Minibinder design against an FCP1 homology domain protein

The target is an FCP1 homology domain-containing protein from Burkholderiaceae.

Target sequence: MNVLFLDIDGVLHRGNSYVAGSRIASSAPGRIELFEYAHILDDLLSLYPSLNIVLSSDWAYRFGVDYTRSQLPSPSLRARVIGATYQGCEFDERLWPLLSRGAQVLDFVRRQAPVSWIAIDDRKDGFESCMEKLVLCQSECGLGDSAVVELLRSRLRQEFS

Starting binder sequence: GGDTEEDRRRRRRLAPRARRVFRKAADKLDRLRERRADFGDPDIQRFLAAIERALVLLIFRDLVRPEEWADAIRDLEEFVN

Computed backbone of the complex, before any changes:
């Protein structure tokens, strides 16, 4: 299988997200919409119909994979989600947040052995030995940054063609 | 560096102990958070470092000798017993 490790905050929308009552809100409700850049990702992935998504986001850990998948606005993105990096770990899941982001991803890679993979994230900690596998976003821009979009396009072609 | 059958057997024997130790570490960490302990405390920092080392060595265990993981688990266990 081929895998894109997908973060949400600082990738699919600018900045962080916060629990507000029964809902999740952006860092600037009314100005920043959750998942504002999901359509950009969906368009890029349309060339790769067999590419799976594994959630590498705290969203999946906090709210569960099923809920997090349901919040993605694109049916094609939802259909790609096969799980999250916290799932199936060989330690107590309460310790998962203590790992660097790269360690969380590399643990999944070791356990599941995808044929090819890349990650997209606004965190670089833990990726120091494999930075070429990471499409790094700036949290305040996410996929709204055209340079990041072009890097992602290039990496998708390199890894999944 | 090949992975021997003896190395795999050693890891299998260690796994149940490691799971107990990780559970105890998670329990202690929850207690520290509940009582709002000072996470700047050097003893707590050493505990967190022991957790991280044990997790990293578990994740990358095929790249290290089983003794290194066993040592990390033993060191972590001293914090939780």
């Amino acid at each position: 299988m081929n895998v894109l490790f997908l973060d949400i905050d600082g990738v699919l929308h600018r900045g962080n997200s916060y629990v507000a009552g029964s809902r999740i809100a952006s860092s600037a409700p009314g100005r920043i919409e959750l998942f504002e850049y999901a359509h950009i990702l969906d368009d890029l992935l349309s060339l790769y119909p067999s590419l799976n998504i594994v959630l590498s986001s705290d969203w999946a850990y906090r709210f569960g994979v099923d809920y997090t998948r349901s919040q993605l606005p694109s049916p094609s993105l939802r259909a790609r989600v096969i799980g999250a990096t916290y799932q199936g770990c060989e330690f107590d899941e309460r310790l998962w947040p203590l790992l660097s982001r790269g360690a969380q991803v590399l643990d999944f890679v070791r356990r599941q052995a995808p044929v090819s993979w890349i990650a997209i994230d606004d965190r670089k900690d833990g990726f120091e030995s494999c930075m070429e596998k990471l499409v790094l976003c700036q949290s305040e821009c996410g996929l709204g940054d055209s340079a990041v979009v072009e890097l992602l396009r290039s990496r998708l072609r390199q890894e999944f063609s | 560096g090949g992975d021997t059958e003896e190395d795999r057997r050693r890891r299998r024997r260690l796994a149940p102990r490691a799971r107990r130790v990780f559970r105890k570490a998670a329990d202690k960490l929850d207690r520290l958070r509940e009582r709002r302990a000072d996470f700047g405390d050097p003893d707590i920092q050493r505990f967190l470092a022991a957790i991280e080392r044990a997790l990293v060595l578990l994740i990358f265990r095929d790249l290290v000798r089983p003794e290194e993981w066993a040592d990390a688990i033993r060191d972590l266990e001293e914090f939780v017993n």

All structures and outcomes here are computed predictions, untested by experiment.

Round 1 changes the binder's arginine 19 to lysine, in its first helix, where the arginine only grazes target Glu90. Predicted binding is essentially unchanged. Lysine keeps the charge but makes no steady contact, and the starting design remains the current lead.

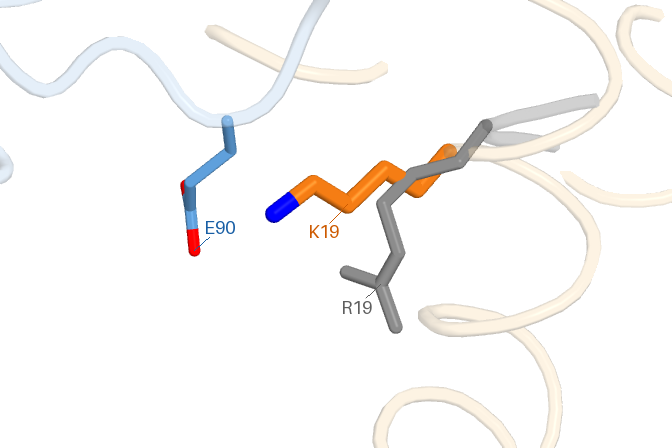
Arginine 19 to lysine near Glu90, with the old side chain gray, the new one orange and target residues blue. The close-ups each come from a single predicted structure, whose polar contacts are dashed; the description keeps to bonds found in a majority of the models.

Round 2 combines phenylalanine 22 to tyrosine, arginine 23 to tyrosine, isoleucine 59 to glutamate and arginine 61 to glutamate. On the target, Phe22 packs against Phe91 and Leu95, while Arg23 brushes Asp92 and Arg94. From the second helix, Ile59 contacts target Leu99 and Asp107 and makes a backbone hydrogen bond to Arg110, and Arg61 pairs with Glu90 despite lying near the like-charged Arg110. The variant is predicted to bind far worse. The pose shifts, Glu59 settles against target Ala103 and Glu61 finds no partner. Bringing acids toward the target's Asp107 and Glu90 may be responsible, though no mutation is isolated.

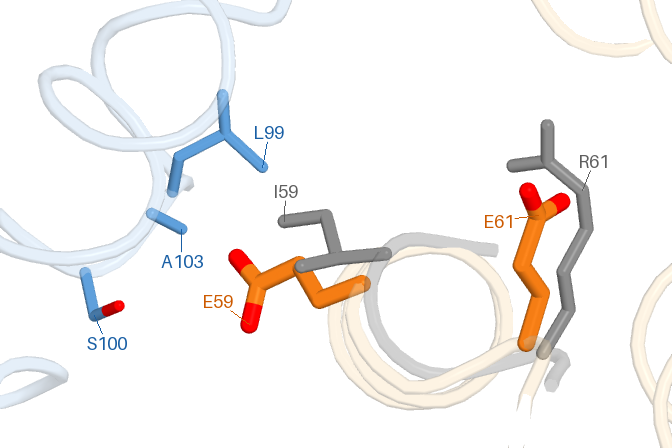
Isoleucine 59 and arginine 61 to glutamate near target Leu99, Ser100 and Ala103, with the old binder laid onto the new pose.

Round 3 mutates alanine 26 to tyrosine, at a first-helix position resting against target Asp92, Arg94 and Leu95. The predicted loss is large. The binder can no longer be placed with confidence, probably because the ring needs more room than this close approach allows.

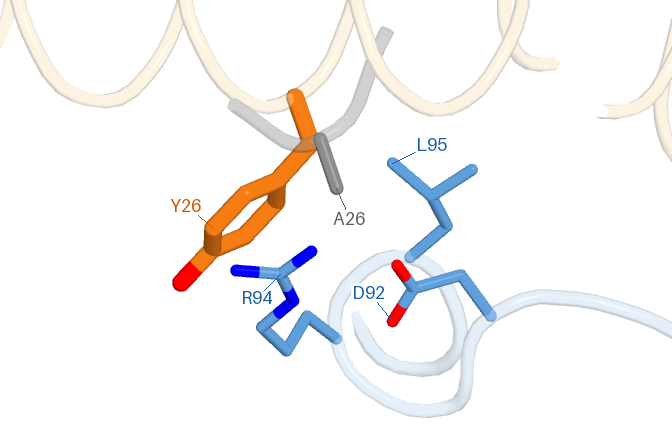
Alanine 26 to tyrosine beside target Asp92, Arg94 and Leu95.

Round 4 shortens isoleucine 59 to valine, where the binder meets target Leu99, Asp107 and Arg110. It ranks level with the current lead. Valine preserves those contacts, so isoleucine's extra carbon seems dispensable, but the mutation is not kept.

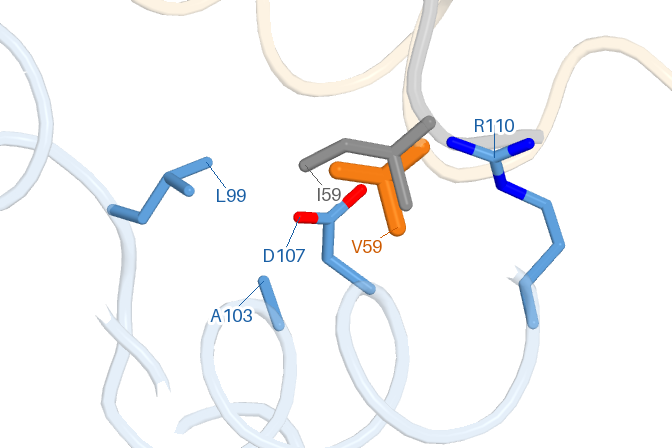
Isoleucine 59 to valine with target Leu99, Ala103, Asp107 and Arg110.

Round 5 takes leucine 58 to lysine. The leucine, in the second helix, lies against target Glu90 and Phe91. The calculation favors the mutation, and this design becomes the current lead. Lysine retains the packing and adds a salt bridge to Glu90. It likely suits the spot because its hydrocarbon stem can cover the ring while its charged tip reaches the acid.

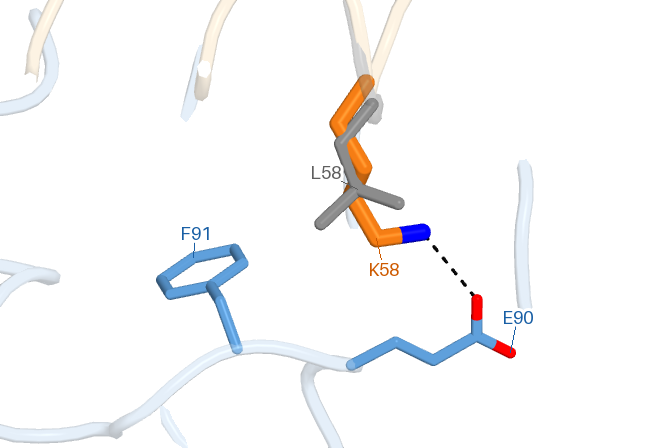
Leucine 58 to lysine beside target Glu90 and Phe91.

Round 6 brings together phenylalanine 22 to isoleucine, aspartate 27 to valine, leucine 55 to methionine and phenylalanine 60 to methionine. In the current lead, these residues respectively contact target Phe91 and Leu95, form a salt bridge with Arg94, contact Phe91 and Leu99, and cover Leu106 and Arg110. This is expected to be a much weaker binder. Ile22 loses target Leu95, Val27 gives up the salt bridge and Met60 only skims Leu106. Met55 reaches further, to target Leu95 and Leu98, but the losses seem to outweigh such additions.

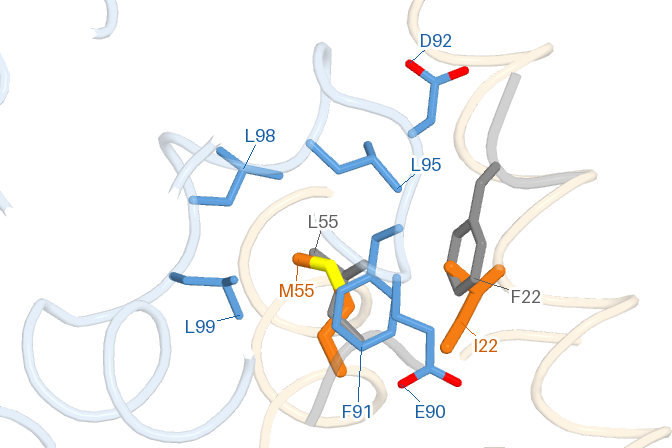
Leucine 55 to methionine and phenylalanine 22 to isoleucine around target Phe91, Leu95, Leu98 and Leu99.

Round 7 makes the mutations arginine 12 to alanine, glutamate 52 to arginine, lysine 58 to phenylalanine and tryptophan 69 to phenylalanine. Of the old residues, only Lys58 steadily engages the target, at Glu90 and Phe91. The result is a predicted gain, and all four mutations pass into the current lead. Arg52 packs against target Leu98 and hydrogen bonds to its backbone. Phe58 gives up the salt bridge but still covers Glu90 and Phe91, and binder Ile59 now reaches Phe91 too. Ala12 and Phe69 make no steady contact. Positions 52 and 58 are the likelier contributors, but their effects cannot be separated.

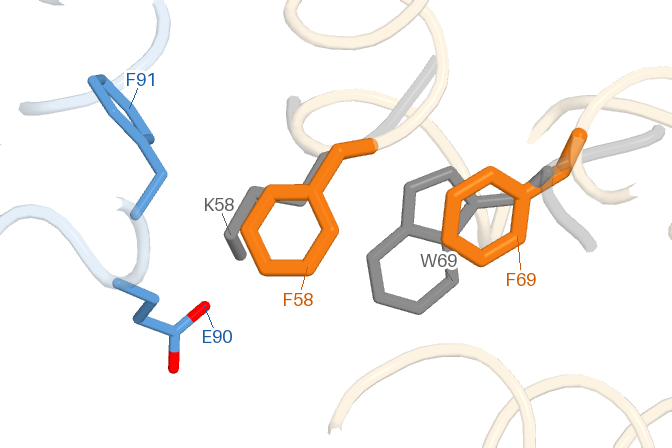
Lysine 58 and tryptophan 69 to phenylalanine, with target Glu90 and Phe91.

Round 8 tries leucine 29 to asparagine, arginine 52 to lysine, valine 56 to glutamine and phenylalanine 60 to alanine. Leu29 and Val56 lightly touch the target's leucine patch (Leu95, Leu98 and Leu99), Arg52 holds Leu98, and Phe60 covers Leu106 and Arg110. The variant ranks lower. Lys52 still packs against target Leu98 but lacks the hydrogen bond, the other new residues make no steady contact, and binder Leu48 leaves Leu98. Thinner coverage around the patch is a plausible cause.

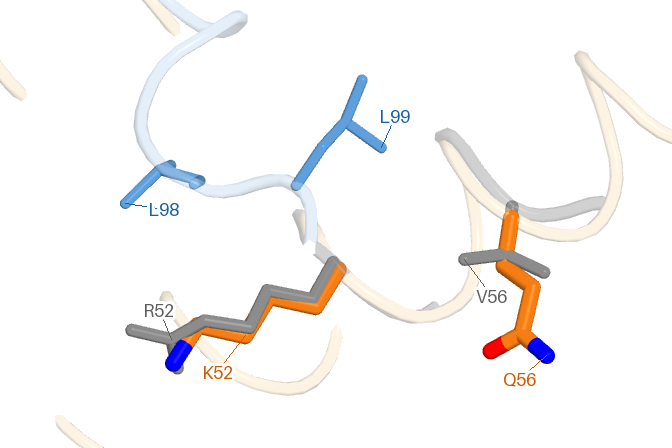
Arginine 52 to lysine and valine 56 to glutamine near target Leu98 and Leu99.

Round 9 trims leucine 55 to valine, where the second helix sits on target Phe91, Leu95 and Leu99. The calculation shows no clear preference, so the current lead stands. Valine no longer reaches target Leu95, and binder Ile59 loses Leu99, yet a smaller nonpolar side chain apparently suffices.

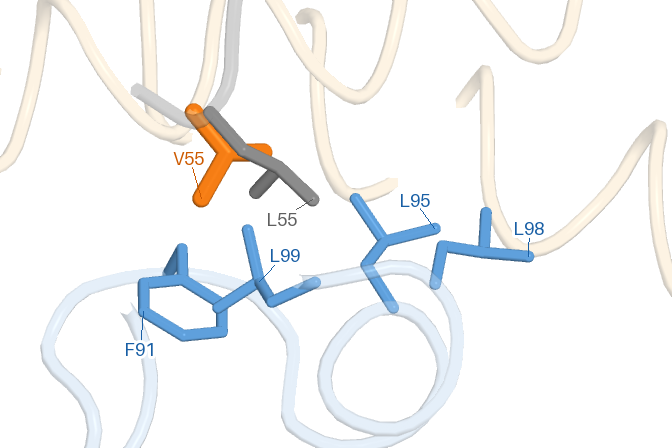
Leucine 55 to valine among target Phe91, Leu95, Leu98 and Leu99.

Round 10 introduces alanine 25 to histidine, arginine 52 to glutamate, leucine 55 to isoleucine and phenylalanine 58 to tryptophan. Ala25 grazes target Leu95, Arg52 bonds to the Leu98 backbone, Leu55 lies on Phe91, Leu95 and Leu99, and Phe58 covers Glu90 and Phe91. The combination is strongly disfavored by the calculation. Ile55 keeps leucine's contacts, but His25 has no steady partner, Glu52 cannot donate the hydrogen bond and Trp58 misses target Phe91. Those last two losses may both contribute.

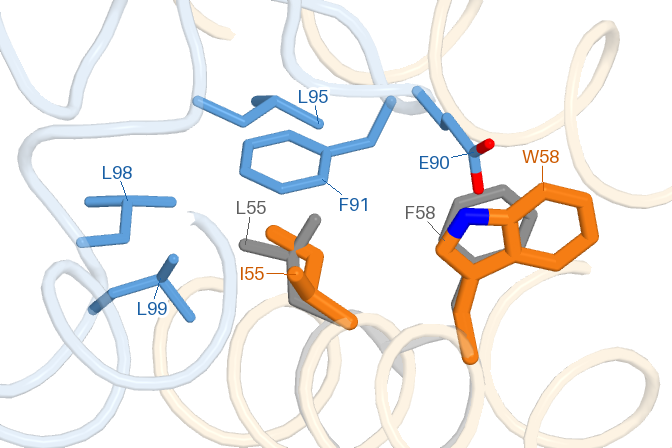
Leucine 55 to isoleucine and phenylalanine 58 to tryptophan near target Glu90, Phe91, Leu95 and Leu99.

Round 11 changes alanine 26 to asparagine, aspartate 27 to glutamine, leucine 55 to lysine and isoleucine 59 to glutamine. Ala26 sits close against target Asp92, Arg94 and Leu95, Asp27 pairs with Arg94, and Leu55 and Ile59 share Phe91 and Leu99. Binding is predicted to be far worse. No reliable pose emerges, perhaps because position 26 is crowded and polar groups now face a nonpolar surface.

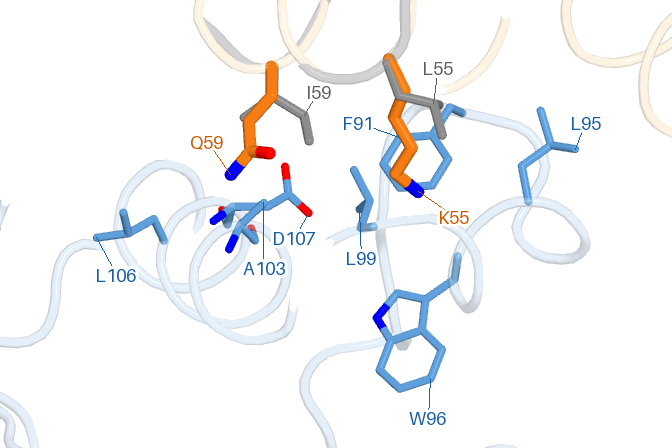
Isoleucine 59 to glutamine and leucine 55 to lysine near target Phe91, Leu95 and Leu99, with the variant laid onto the earlier pose.

Round 12 mutates phenylalanine 58 to valine, replacing the ring that lies against target Glu90 and Phe91. A weaker binder is expected. Valine hardly reaches Phe91 and loses Glu90, suggesting that this position needs enough length to span both, as leucine, lysine and phenylalanine do.

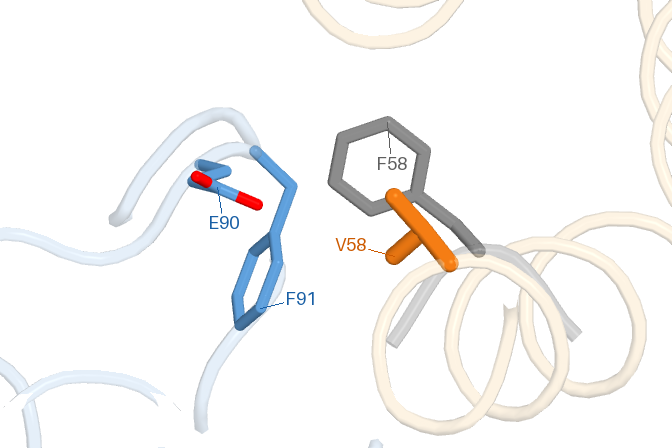
Phenylalanine 58 to valine beside target Glu90 and Phe91.

Round 13 lengthens aspartate 30 to glutamate, in the first helix, where the aspartate forms a salt bridge with target Arg94. The ranking barely moves, and the mutation is not adopted. Glutamate keeps the bridge and adds some packing, so the charge probably matters more than the length.

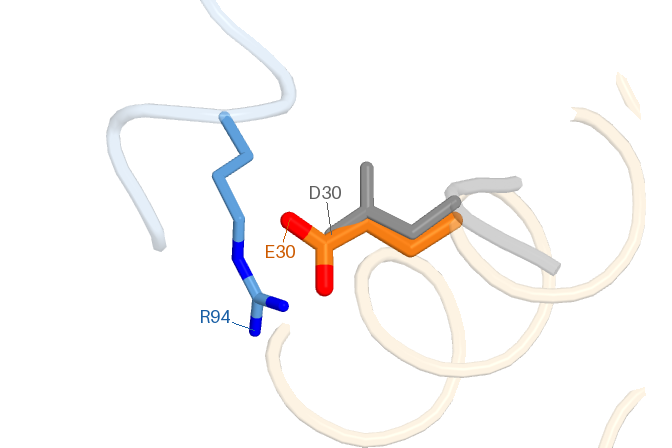
Aspartate 30 to glutamate beside target Arg94.

Round 14 combines alanine 26 to glutamate, arginine 52 to aspartate, leucine 55 to lysine and phenylalanine 60 to tyrosine. On the target, Ala26 meets Asp92, Arg94 and Leu95, Arg52 holds Leu98, Leu55 lies on Phe91, Leu95 and Leu99, and Phe60 covers Leu106 and Arg110. The variant ranks far lower. Its placement is too uncertain to read contacts from. As in round 11, it enlarges position 26 and puts a charge at 55, and either could be disruptive.

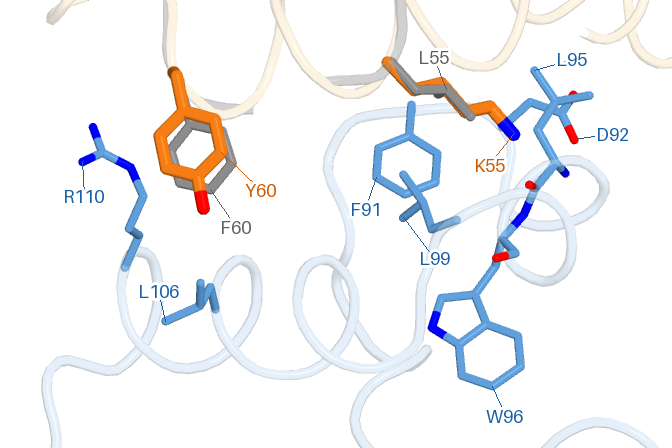
Leucine 55 to lysine and phenylalanine 60 to tyrosine near target Phe91, Leu95, Leu106 and Arg110, with the variant laid onto the earlier pose.

Round 15 swaps arginine 23 to lysine, at a position just brushing target Asp92 and Arg94. There is no appreciable predicted gain or loss. Lysine makes the same faint contacts, and the current lead is retained.

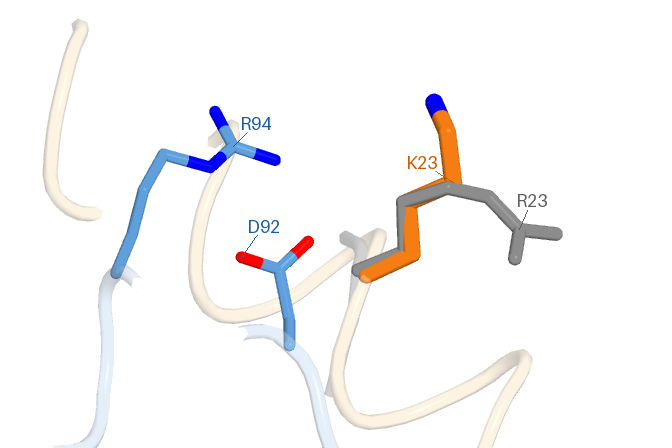
Arginine 23 to lysine near target Asp92 and Arg94.

Round 16 changes leucine 63 to glutamine, in the second helix, where the leucine grazes target Arg110. The two designs rank about equally, and the leucine stays. Glutamine makes no steady contact, so that light touch appears to contribute little.

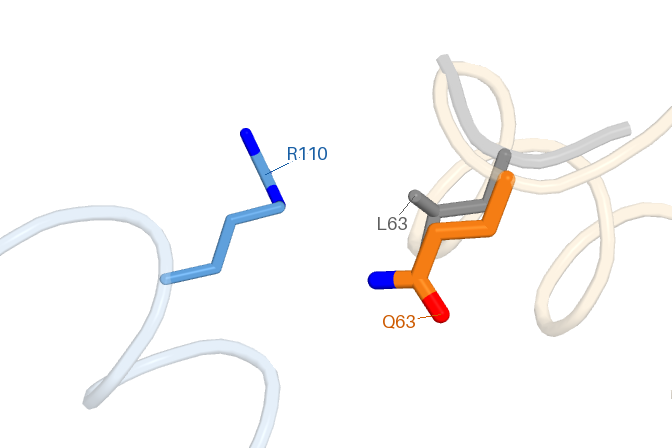
Leucine 63 to glutamine near target Arg110.

Round 17 takes alanine 26 to valine, against target Asp92, Arg94 and Leu95. The calculation heavily disfavors it. Valine touches the same residues, but binder Asp27 loses its salt bridge with Arg94. Together with the tyrosine result, this suggests that even modest added bulk disturbs the fit.

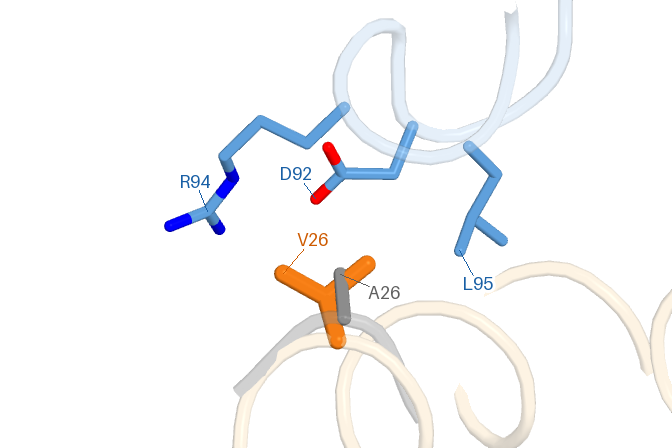
Alanine 26 to valine beside target Asp92, Arg94 and Leu95.

Round 18 makes the mutations arginine 19 to methionine, phenylalanine 22 to methionine, valine 56 to tyrosine and isoleucine 59 to glutamine. In the current lead, Arg19 hydrogen bonds to the backbone of target Glu90, Phe22 covers Phe91 and Leu95, Val56 grazes Leu99, and Ile59 contacts Phe91, Leu99, Asp107 and Arg110. A large predicted loss follows. Met19 lacks the hydrogen bond, Tyr56 finds no partner, and both Met22 and Gln59 lose target Phe91. Gln59 also leaves Leu99, and its new hydrogen bond to the Ala103 backbone does not appear to make up for the lost packing.

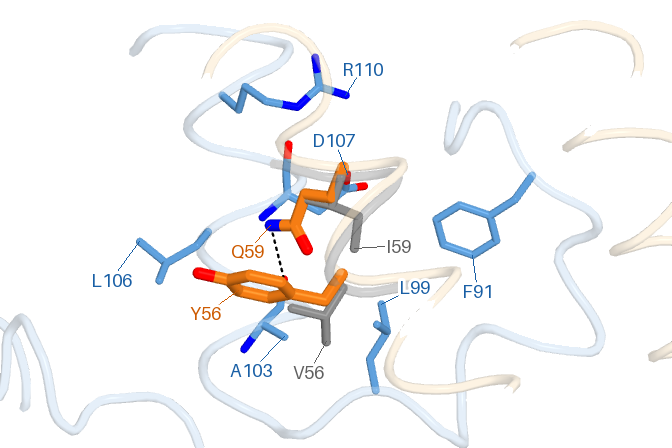
Isoleucine 59 to glutamine and valine 56 to tyrosine near target Phe91, Leu99, Ala103, Asp107 and Arg110.

The best design overall comes from round 7. It ranks higher than the start, has a confidently predicted interface, and carries Ala12, Arg52, Phe58 and Phe69.

Final binder sequence: GGDTEEDRRRRARLAPRARRVFRKAADKLDRLRERRADFGDPDIQRFLAAIRRALVLFIFRDLVRPEEFADAIRDLEEFVN

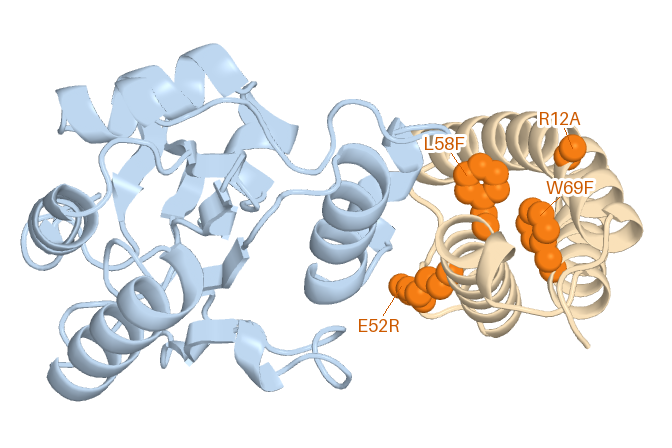
The final complex, with the target pale blue, the binder pale orange and side chains that differ from the start as orange spheres.

The predictions favor nonpolar coverage of the target's Phe91, Leu95, Leu98 and Leu99, supplied by binder Phe22, Leu48, Ile51, Leu55 and Ile59, with valine tolerated individually at 55 or 59. Position 26 is best left as alanine, and position 58 needs a side chain that spans target Glu90 and Phe91, such as phenylalanine or lysine. Around this core, the favored design has acids at 27 and 30 for target Arg94, Arg52 for the Leu98 backbone, Phe60 over Leu106 and Arg110, Arg19 and Arg61 for Glu90, and Asp62 for Arg110.

The clearest things to avoid are added bulk at 26 and a short side chain at 58. Charged or polar residues at 55 and 59, and replacements for Phe22 or Phe60, also accompany predicted losses, though only in combination with other mutations.